A lone aspartate, lying in a loop between two hydrophobic residues and a pair of serines, supplied the only acidic side chain of the binding site. The target was an anti-sigma factor antagonist from Cyanophyceae, and its partner was an 80-residue minibinder.

Target sequence: MANTVEVIKLSGVFGGPQAQEFRQTISELVQGGTKALLLDCGNVTFIDSSGLGALVVALKTVRAGGGQLYLCNIPKQMMMLFELTSMDKVFQILKDAEEFFSLKLPPQQTSN

Starting binder sequence: MREFTEEEKALISRILTEAIKISDAYELEDDEEFRRFDLRVFALVDQIRQGDEKAFSRLKEFYVKFKKFIKRVRRELGPQ

Predicted structure:
């Protein structure tokens, strides 16, 4: 079971093997009930086409589960690539995790 | 770093979009040859941004080779 609100910190090289593992992680979180997911990209040092593709798949997976996907702290190289592929117009991009938690996130259970 | 021309943006966007699509369709995330092509694209894009006068023509030449790679992948692994 996953939390309704989750944060994943991406780090280092986000390419082939990392993209494959990431796809599985996202699928498991969504199946486990995650409805708001933040990807903190601040420690990403390199991303390639497989990494970019995995982000698009993650967006679709989260949306299919009824949730929302957000990104923050996008490095300059990654932002340039987003602009070239128009991904900057597709993803909800925030400054940082503080901004994410200031949003009107999916309601938690009111029990207790 | 300089802004890309419209012609440069069009080709770069096409190549990256095709790379994303072929990688996903044929699960090439771990494929060594695809990763070498992909790294070459990113190096060429950076050279264009830095103002290398010949980098765009090299990107056009790269695209010819990349299309041949895509055709080979489709032949060997079948259409998607």
């Amino acid at each position: 079971m996953a939390n309704t609100v989750e944060v994943i910190k991406l780090s280092g090289v986000f390419g082939g093997p990392q993209a494959q593992e990431f796809r599985q992680t996202i699928s498991e979180l969504v199946q486990g009930g995650t409805k708001a997911l933040l990807l903190d990209c601040g420690n990403v040092t390199f991303i390639d086409s497989s990494g970019l593709g995995a982000l698009v798949v993650a967006l679709k997976t989260v949306r299919a589960g009824g949730g929302q996907l957000y990104l923050c702290n996008i490095p300059k190289q990654m932002m340039m690539l987003f602009e070239l592929t128009s991904m900057d117009k597709v993803f909800q991009i925030l400054k940082d995790a503080e901004e994410f938690f200031s949003l009107k996130l999916p309601p938690q259970q009111t029990s207790n | 770093m300089r802004e890309f021309t419209e012609e440069e943006k069009a080709l770069i966007s096409r190549i990256l979009t095709e790379a994303i699509k072929i990688s996903d369709a044929y699960e090439l995330e771990d494929d060594e040859e695809f990763r070498r092509f992909d790294l070459r694209v990113f190096a060429l894009v950076d050279q264009i941004r830095q103002g290398d006068e010949k980098a765009f023509s090299r990107l056009k030449e790269f695209y010819v080779k990349f299309k041949k790679f895509i055709k080979r992948v489709r032949r060997e692994l079948g259409p998607q």

Every structure and binding outcome here was computed, and none came from measurement. Each variant was built on, and compared with, the best design so far, called the template.

The mutation p.Phe34Gln appeared strongly detrimental to predicted binding. Phe34, in binder helix 2, had only grazed target Ser49 and Ser50, yet with glutamine the binder could not be placed reliably. Such light contacts did not explain so large a loss.

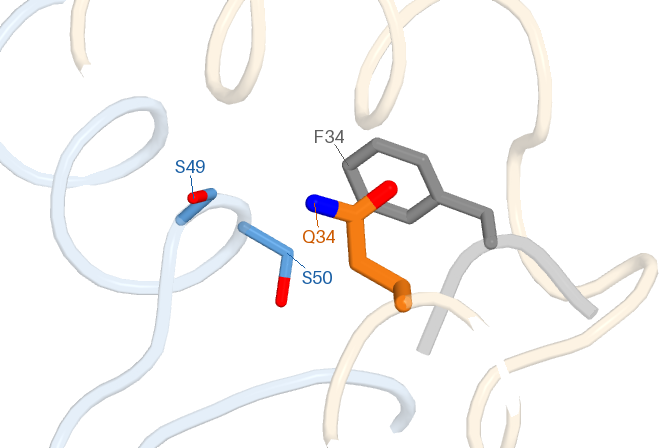
The mutation p.Phe34Gln, with the old side chain in gray, the new one in orange, and target Ser49 and Ser50 in blue. Throughout, dashed lines are the polar contacts of just the one model drawn; some don't hold up in repeat predictions, and the text doesn't count them.

The predicted consequence of p.Phe34Ile with p.Phe42Trp was greatly weakened binding. Phe42, also in binder helix 2, had rested against target Ile47, Asp48 and Leu81, and the variant had no convincing binding mode. Tryptophan may have been too bulky, but either mutation could have been responsible.

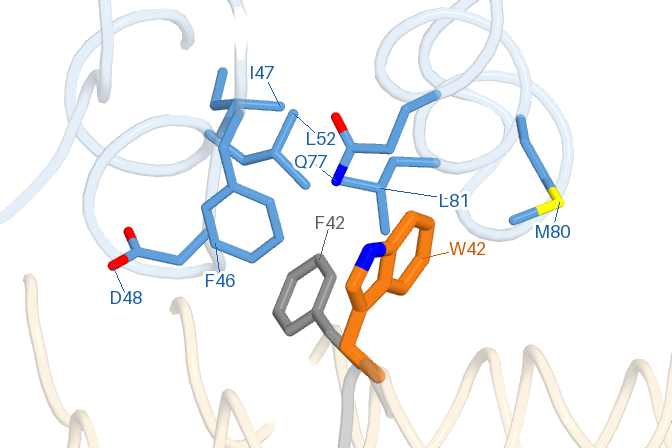
The mutation p.Phe42Trp, with target Phe46, Ile47, Asp48 and Leu81.

With p.Leu16Thr in place, the template was expected to remain the better binder. Leu16, in binder helix 1, had packed against target Thr85, whereas threonine left the pose uncertain. The shorter, more polar side chain probably covered that surface less well.

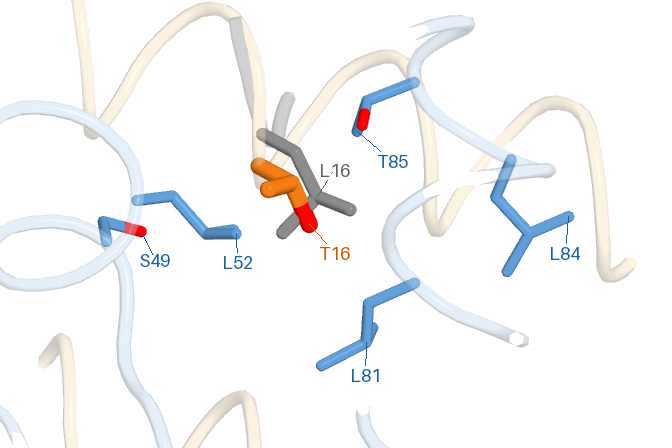
The mutation p.Leu16Thr, with target Leu52, Leu81, Leu84 and Thr85.

In the model, p.Asp38Leu was highly unfavorable for binding. Asp38, in binder helix 2, had hydrogen-bonded to the backbone and side chain of target Ser49, despite the like charge of target Asp48 nearby. Leucine removed that repulsion but could not make the bonds, which may be why no dependable pose emerged.

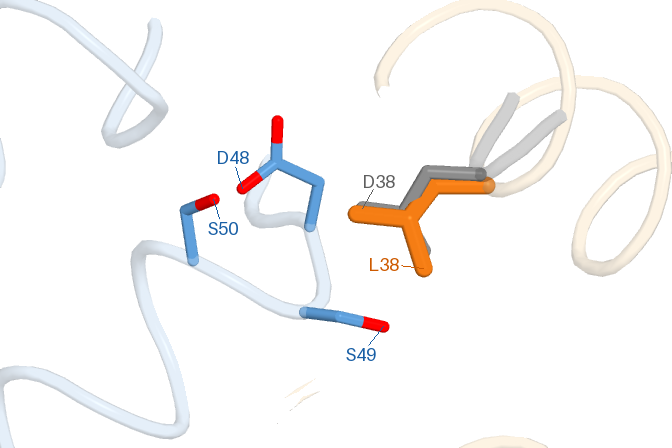
The p.Asp38Leu variant laid onto the template's pose, with target Asp48, Ser49 and Ser50.

Variant p.Leu16Arg behaved as a compromised binder in the prediction. Arginine kept leucine's contact with target Thr85 and added a hydrogen bond to its backbone, but the binder sat differently. The long, charged side chain perhaps did not fit the original arrangement.

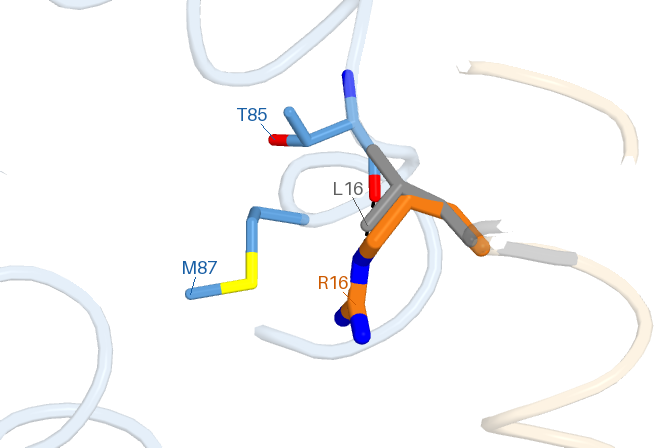
The mutation p.Leu16Arg, with the template laid onto the new pose beside target Thr85 and Met87.

The mutation p.Leu16Tyr appeared detrimental to modelled binding. The ring reached target Ser49, Leu52 and Leu81 as well as Thr85, and binder Phe42 and Asp46 picked up target Gln77. However, binder Asp24 lost its salt bridge to target Arg23, and binder Phe42 left target Asp48. Added bulk in one place seemingly disturbed the fit elsewhere.

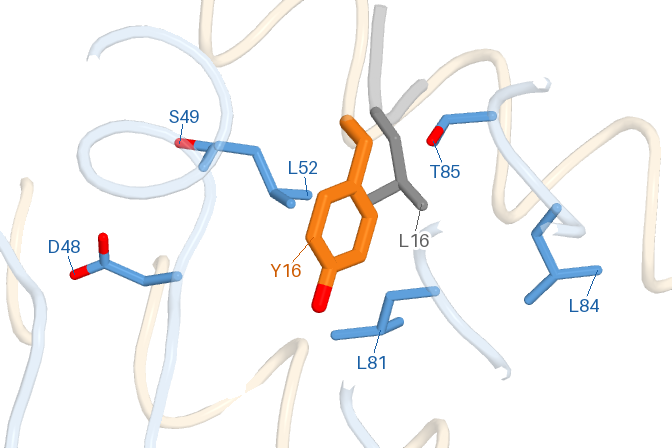
The mutation p.Leu16Tyr, with target Ser49, Leu52, Leu81 and Thr85.

The computed consequence of p.Ser13Phe with p.Asp38His was much weaker binding. Ser13, in binder helix 1, had only brushed target Leu84, while binder Asp38 had bonded to target Ser49. The variant could not be positioned with confidence. Losing the carboxylate was a plausible cause, though the two mutations were not separated.

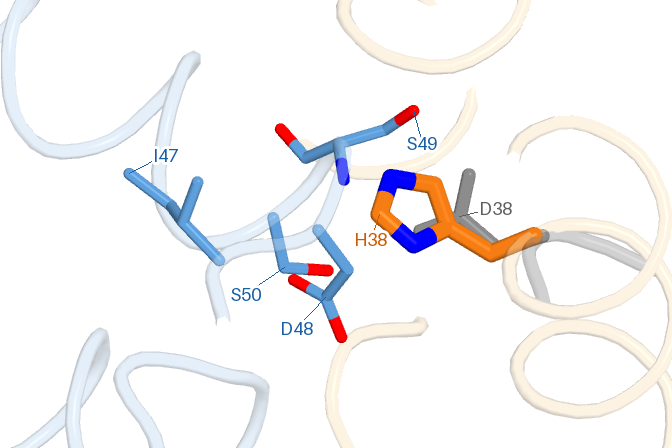
The mutation p.Asp38His laid onto the template's pose, with target Ile47, Asp48, Ser49 and Ser50.

The mutation p.Asp38Ala was predicted to leave the template by far the better binder. Alanine could not reproduce the hydrogen bonds to target Ser49, and the pose was again unresolved. Since so small a residue also failed, missing polar contacts seemed a likelier cause than crowding.

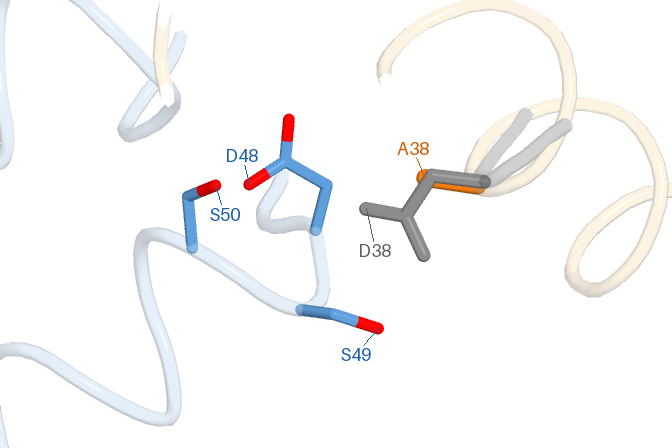
The p.Asp38Ala variant laid onto the template's pose, with target Asp48, Ser49 and Ser50.

The mutation p.Arg35Ala was unfavorable for predicted binding. Arg35, in binder helix 2, had made glancing contact with target Pro17, and alanine made no lasting contact. That small difference did not clearly account for the outcome.

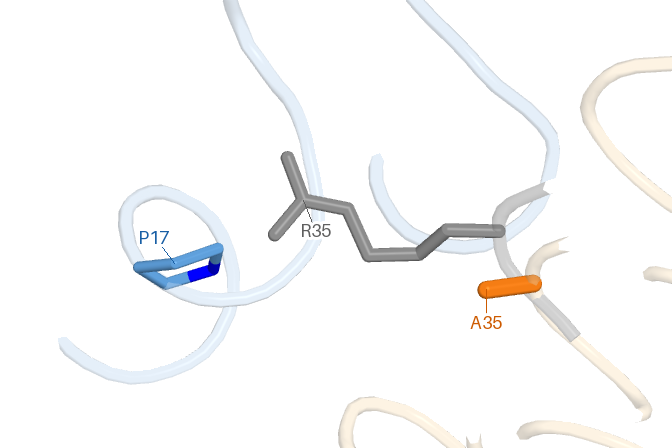
The mutation p.Arg35Ala, with target Pro17.

Variant p.Leu16His behaved as a severely compromised binder in the model. Packing against target Thr85 gave way to an uncertain pose. Together with threonine, arginine and tyrosine, histidine suggested that this position preferred a medium-sized, wholly nonpolar side chain.

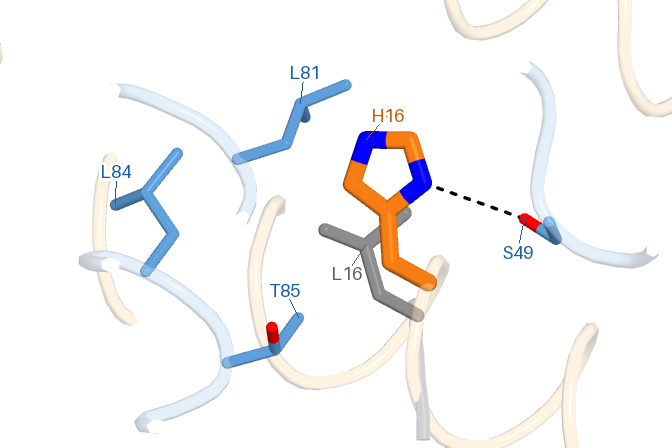
The mutation p.Leu16His, with target Ser49, Leu81, Leu84 and Thr85.

Together, p.Arg35Gly and p.Phe42Leu appeared inconsequential for predicted binding, and the template was kept. Glycine gave up the faint contact with target Pro17. Leucine exchanged target Ile47 for Phe46 while keeping Asp48 and Leu81, and binder Asp38 gained a hydrogen bond to the backbone of target Ser50. Because glycine tends to destabilize helices, a cost at one position may have hidden a benefit at the other.

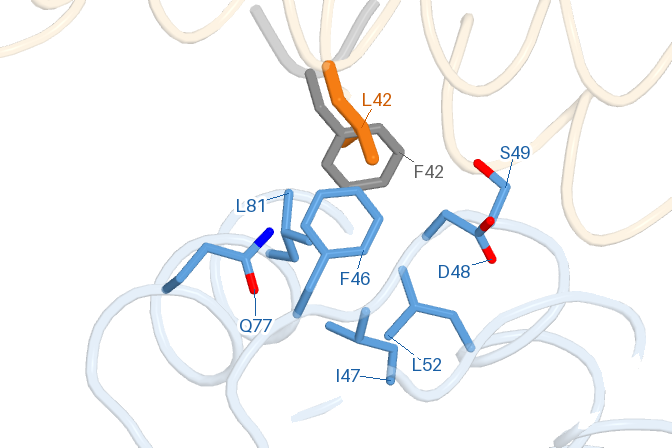
The mutation p.Phe42Leu, with target Phe46, Ile47, Asp48 and Leu81.

The expected consequence of p.Phe4Ile was preserved binding, and the template again stayed. Phe4, in the binder's N-terminal loop, had lain against target Met80 and Leu84, whereas isoleucine made no consistent contact. That packing presumably contributed little.

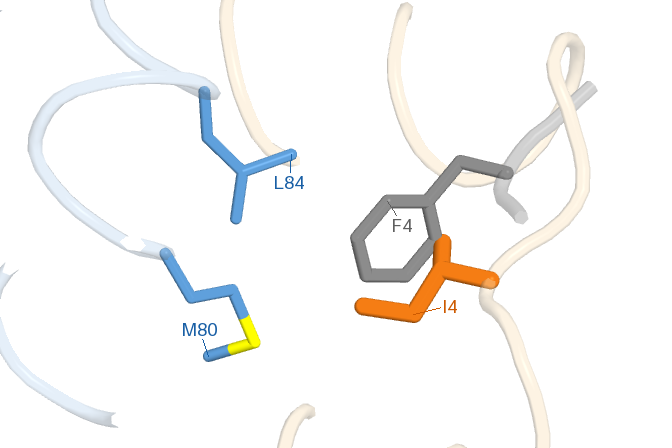
The mutation p.Phe4Ile, with target Met80 and Leu84.

With p.Phe42Ile in place, the template was far outperformed in predicted binding, and this variant replaced it. Isoleucine traded target Ile47 for Phe46 and retained Asp48 and Leu81, while binder Asp38 gained a hydrogen bond to the backbone of target Ser50. A smaller hydrophobic residue may have let helix 2 settle more snugly. Leucine had made the same contacts without a gain, so either isoleucine's shape mattered or the accompanying glycine had offset leucine's benefit.

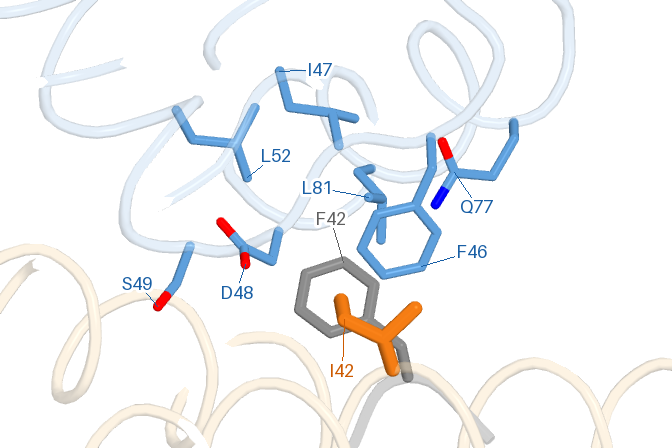
The mutation p.Phe42Ile, with target Phe46, Ile47, Asp48 and Leu81.

The pair p.Thr17Ser and p.Ser23Arg, both in binder helix 1, was highly unfavorable for computed binding. The first lost a marginal contact with target Thr85. The second replaced a hydrogen bond to target Ser50 with simple packing and brought a positive charge near the target's own Arg23. Binder Asp24 lost its salt bridge to that target arginine, and binder Glu29 lost contact with target Ser50. Repulsion was a reasonable explanation, although neither mutation was tested alone.

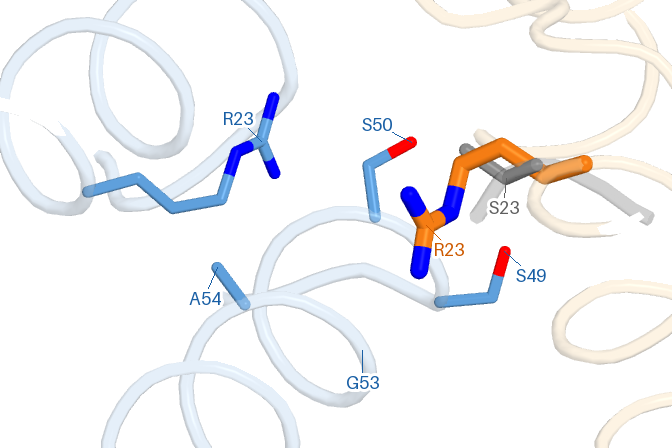
The binder mutation p.Ser23Arg, with target Arg23, Ser49, Ser50 and Gly53.

Variant p.Asp38Leu, now built on the Ile42 template, behaved as a badly compromised binder in the prediction. Here the aspartate had bonded to the backbones and side chains of both target Ser49 and Ser50, and leucine again yielded no trustworthy pose. A carboxylate suits the exposed amides and hydroxyls at the start of a helix, which probably outweighed its closeness to target Asp48.

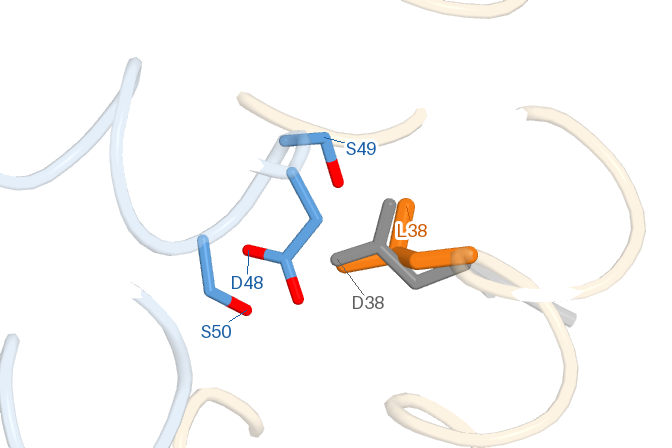
The p.Asp38Leu variant laid onto the Ile42 template's pose, with target Asp48, Ser49 and Ser50.

The mutation p.Asp30Leu appeared beneficial to predicted binding and was carried forward. Asp30, in the loop between binder helices 1 and 2, had only skimmed target Gly16, Pro17 and Gln20. Leucine packed against target Pro17 and Gln20, and binder Arg35 also settled onto that proline. The nonpolar proline ring likely suited a hydrocarbon neighbor better than a charged one.

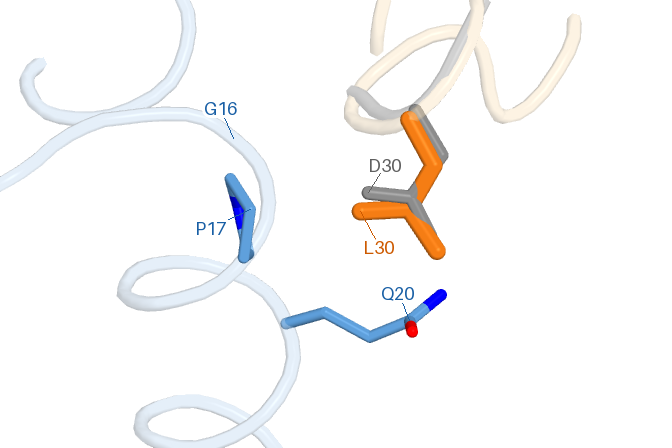
The mutation p.Asp30Leu, with target Gly16, Pro17 and Gln20.

The modelled consequence of p.Asp24Asn with p.Arg49Asp was strengthened binding, and both entered the template. In binder helix 1, Asn24 replaced the salt bridge to target Arg23 with a hydrogen bond, and also packed against target Gly53 and bonded to its backbone. Unlike a carboxylate, an amide can donate hydrogen bonds as well as accept them. In binder helix 2, position 49 stayed against target Met80 despite its reversed charge. Neither mutation could be credited alone.

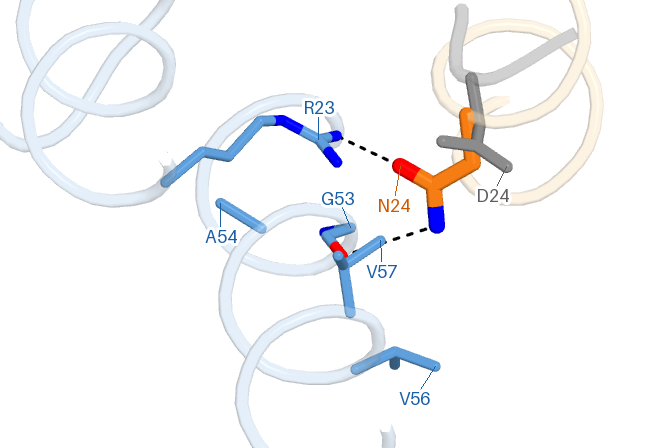
The mutation p.Asp24Asn, with target Arg23, Gly53, Ala54 and Val57.

The best design overall carried p.Asp24Asn, p.Asp30Leu, p.Phe42Ile and p.Arg49Asp. It was predicted to bind far better than the starting design, and its interface was modelled with confidence.

Final binder sequence: MREFTEEEKALISRILTEAIKISNAYELELDEEFRRFDLRVIALVDQIDQGDEKAFSRLKEFYVKFKKFIKRVRRELGPQ

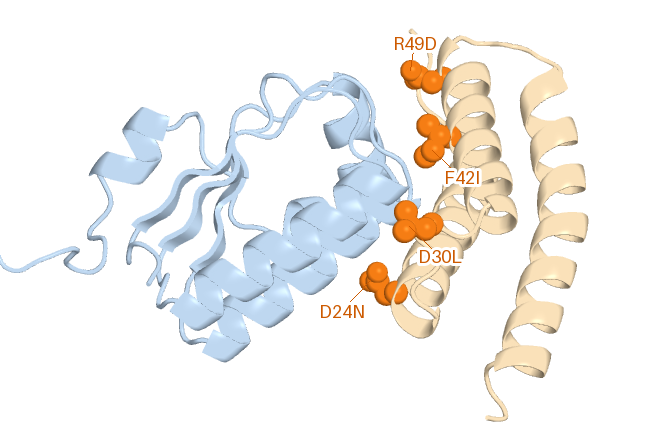
The final complex, with the target in pale blue, the binder in pale orange, and side chains that differ from the start as orange spheres.

The predictions favored a polar anchor flanked by moderately sized hydrophobic residues. The anchor was binder Asp38, hydrogen-bonded to target Ser49 and Ser50. Around it, they favored isoleucine at binder position 42 against target Phe46, Asp48 and Leu81, leucine at binder position 16 against target Thr85, and leucine at binder position 30 against target Pro17. Binder Asn24, linking target Arg23 and Gly53, was favored in combination with binder Asp49. Binder Phe34 and Arg35 seemed worth keeping despite their light initial contacts, whereas binder position 4 tolerated isoleucine.

The predictions argued against replacing the Asp38 carboxylate, even to relieve a nearby like charge, and against polar, charged or aromatic residues at binder position 16. On the weaker evidence of paired mutations, they also disfavored a larger ring at binder position 42 and a positive charge facing target Arg23.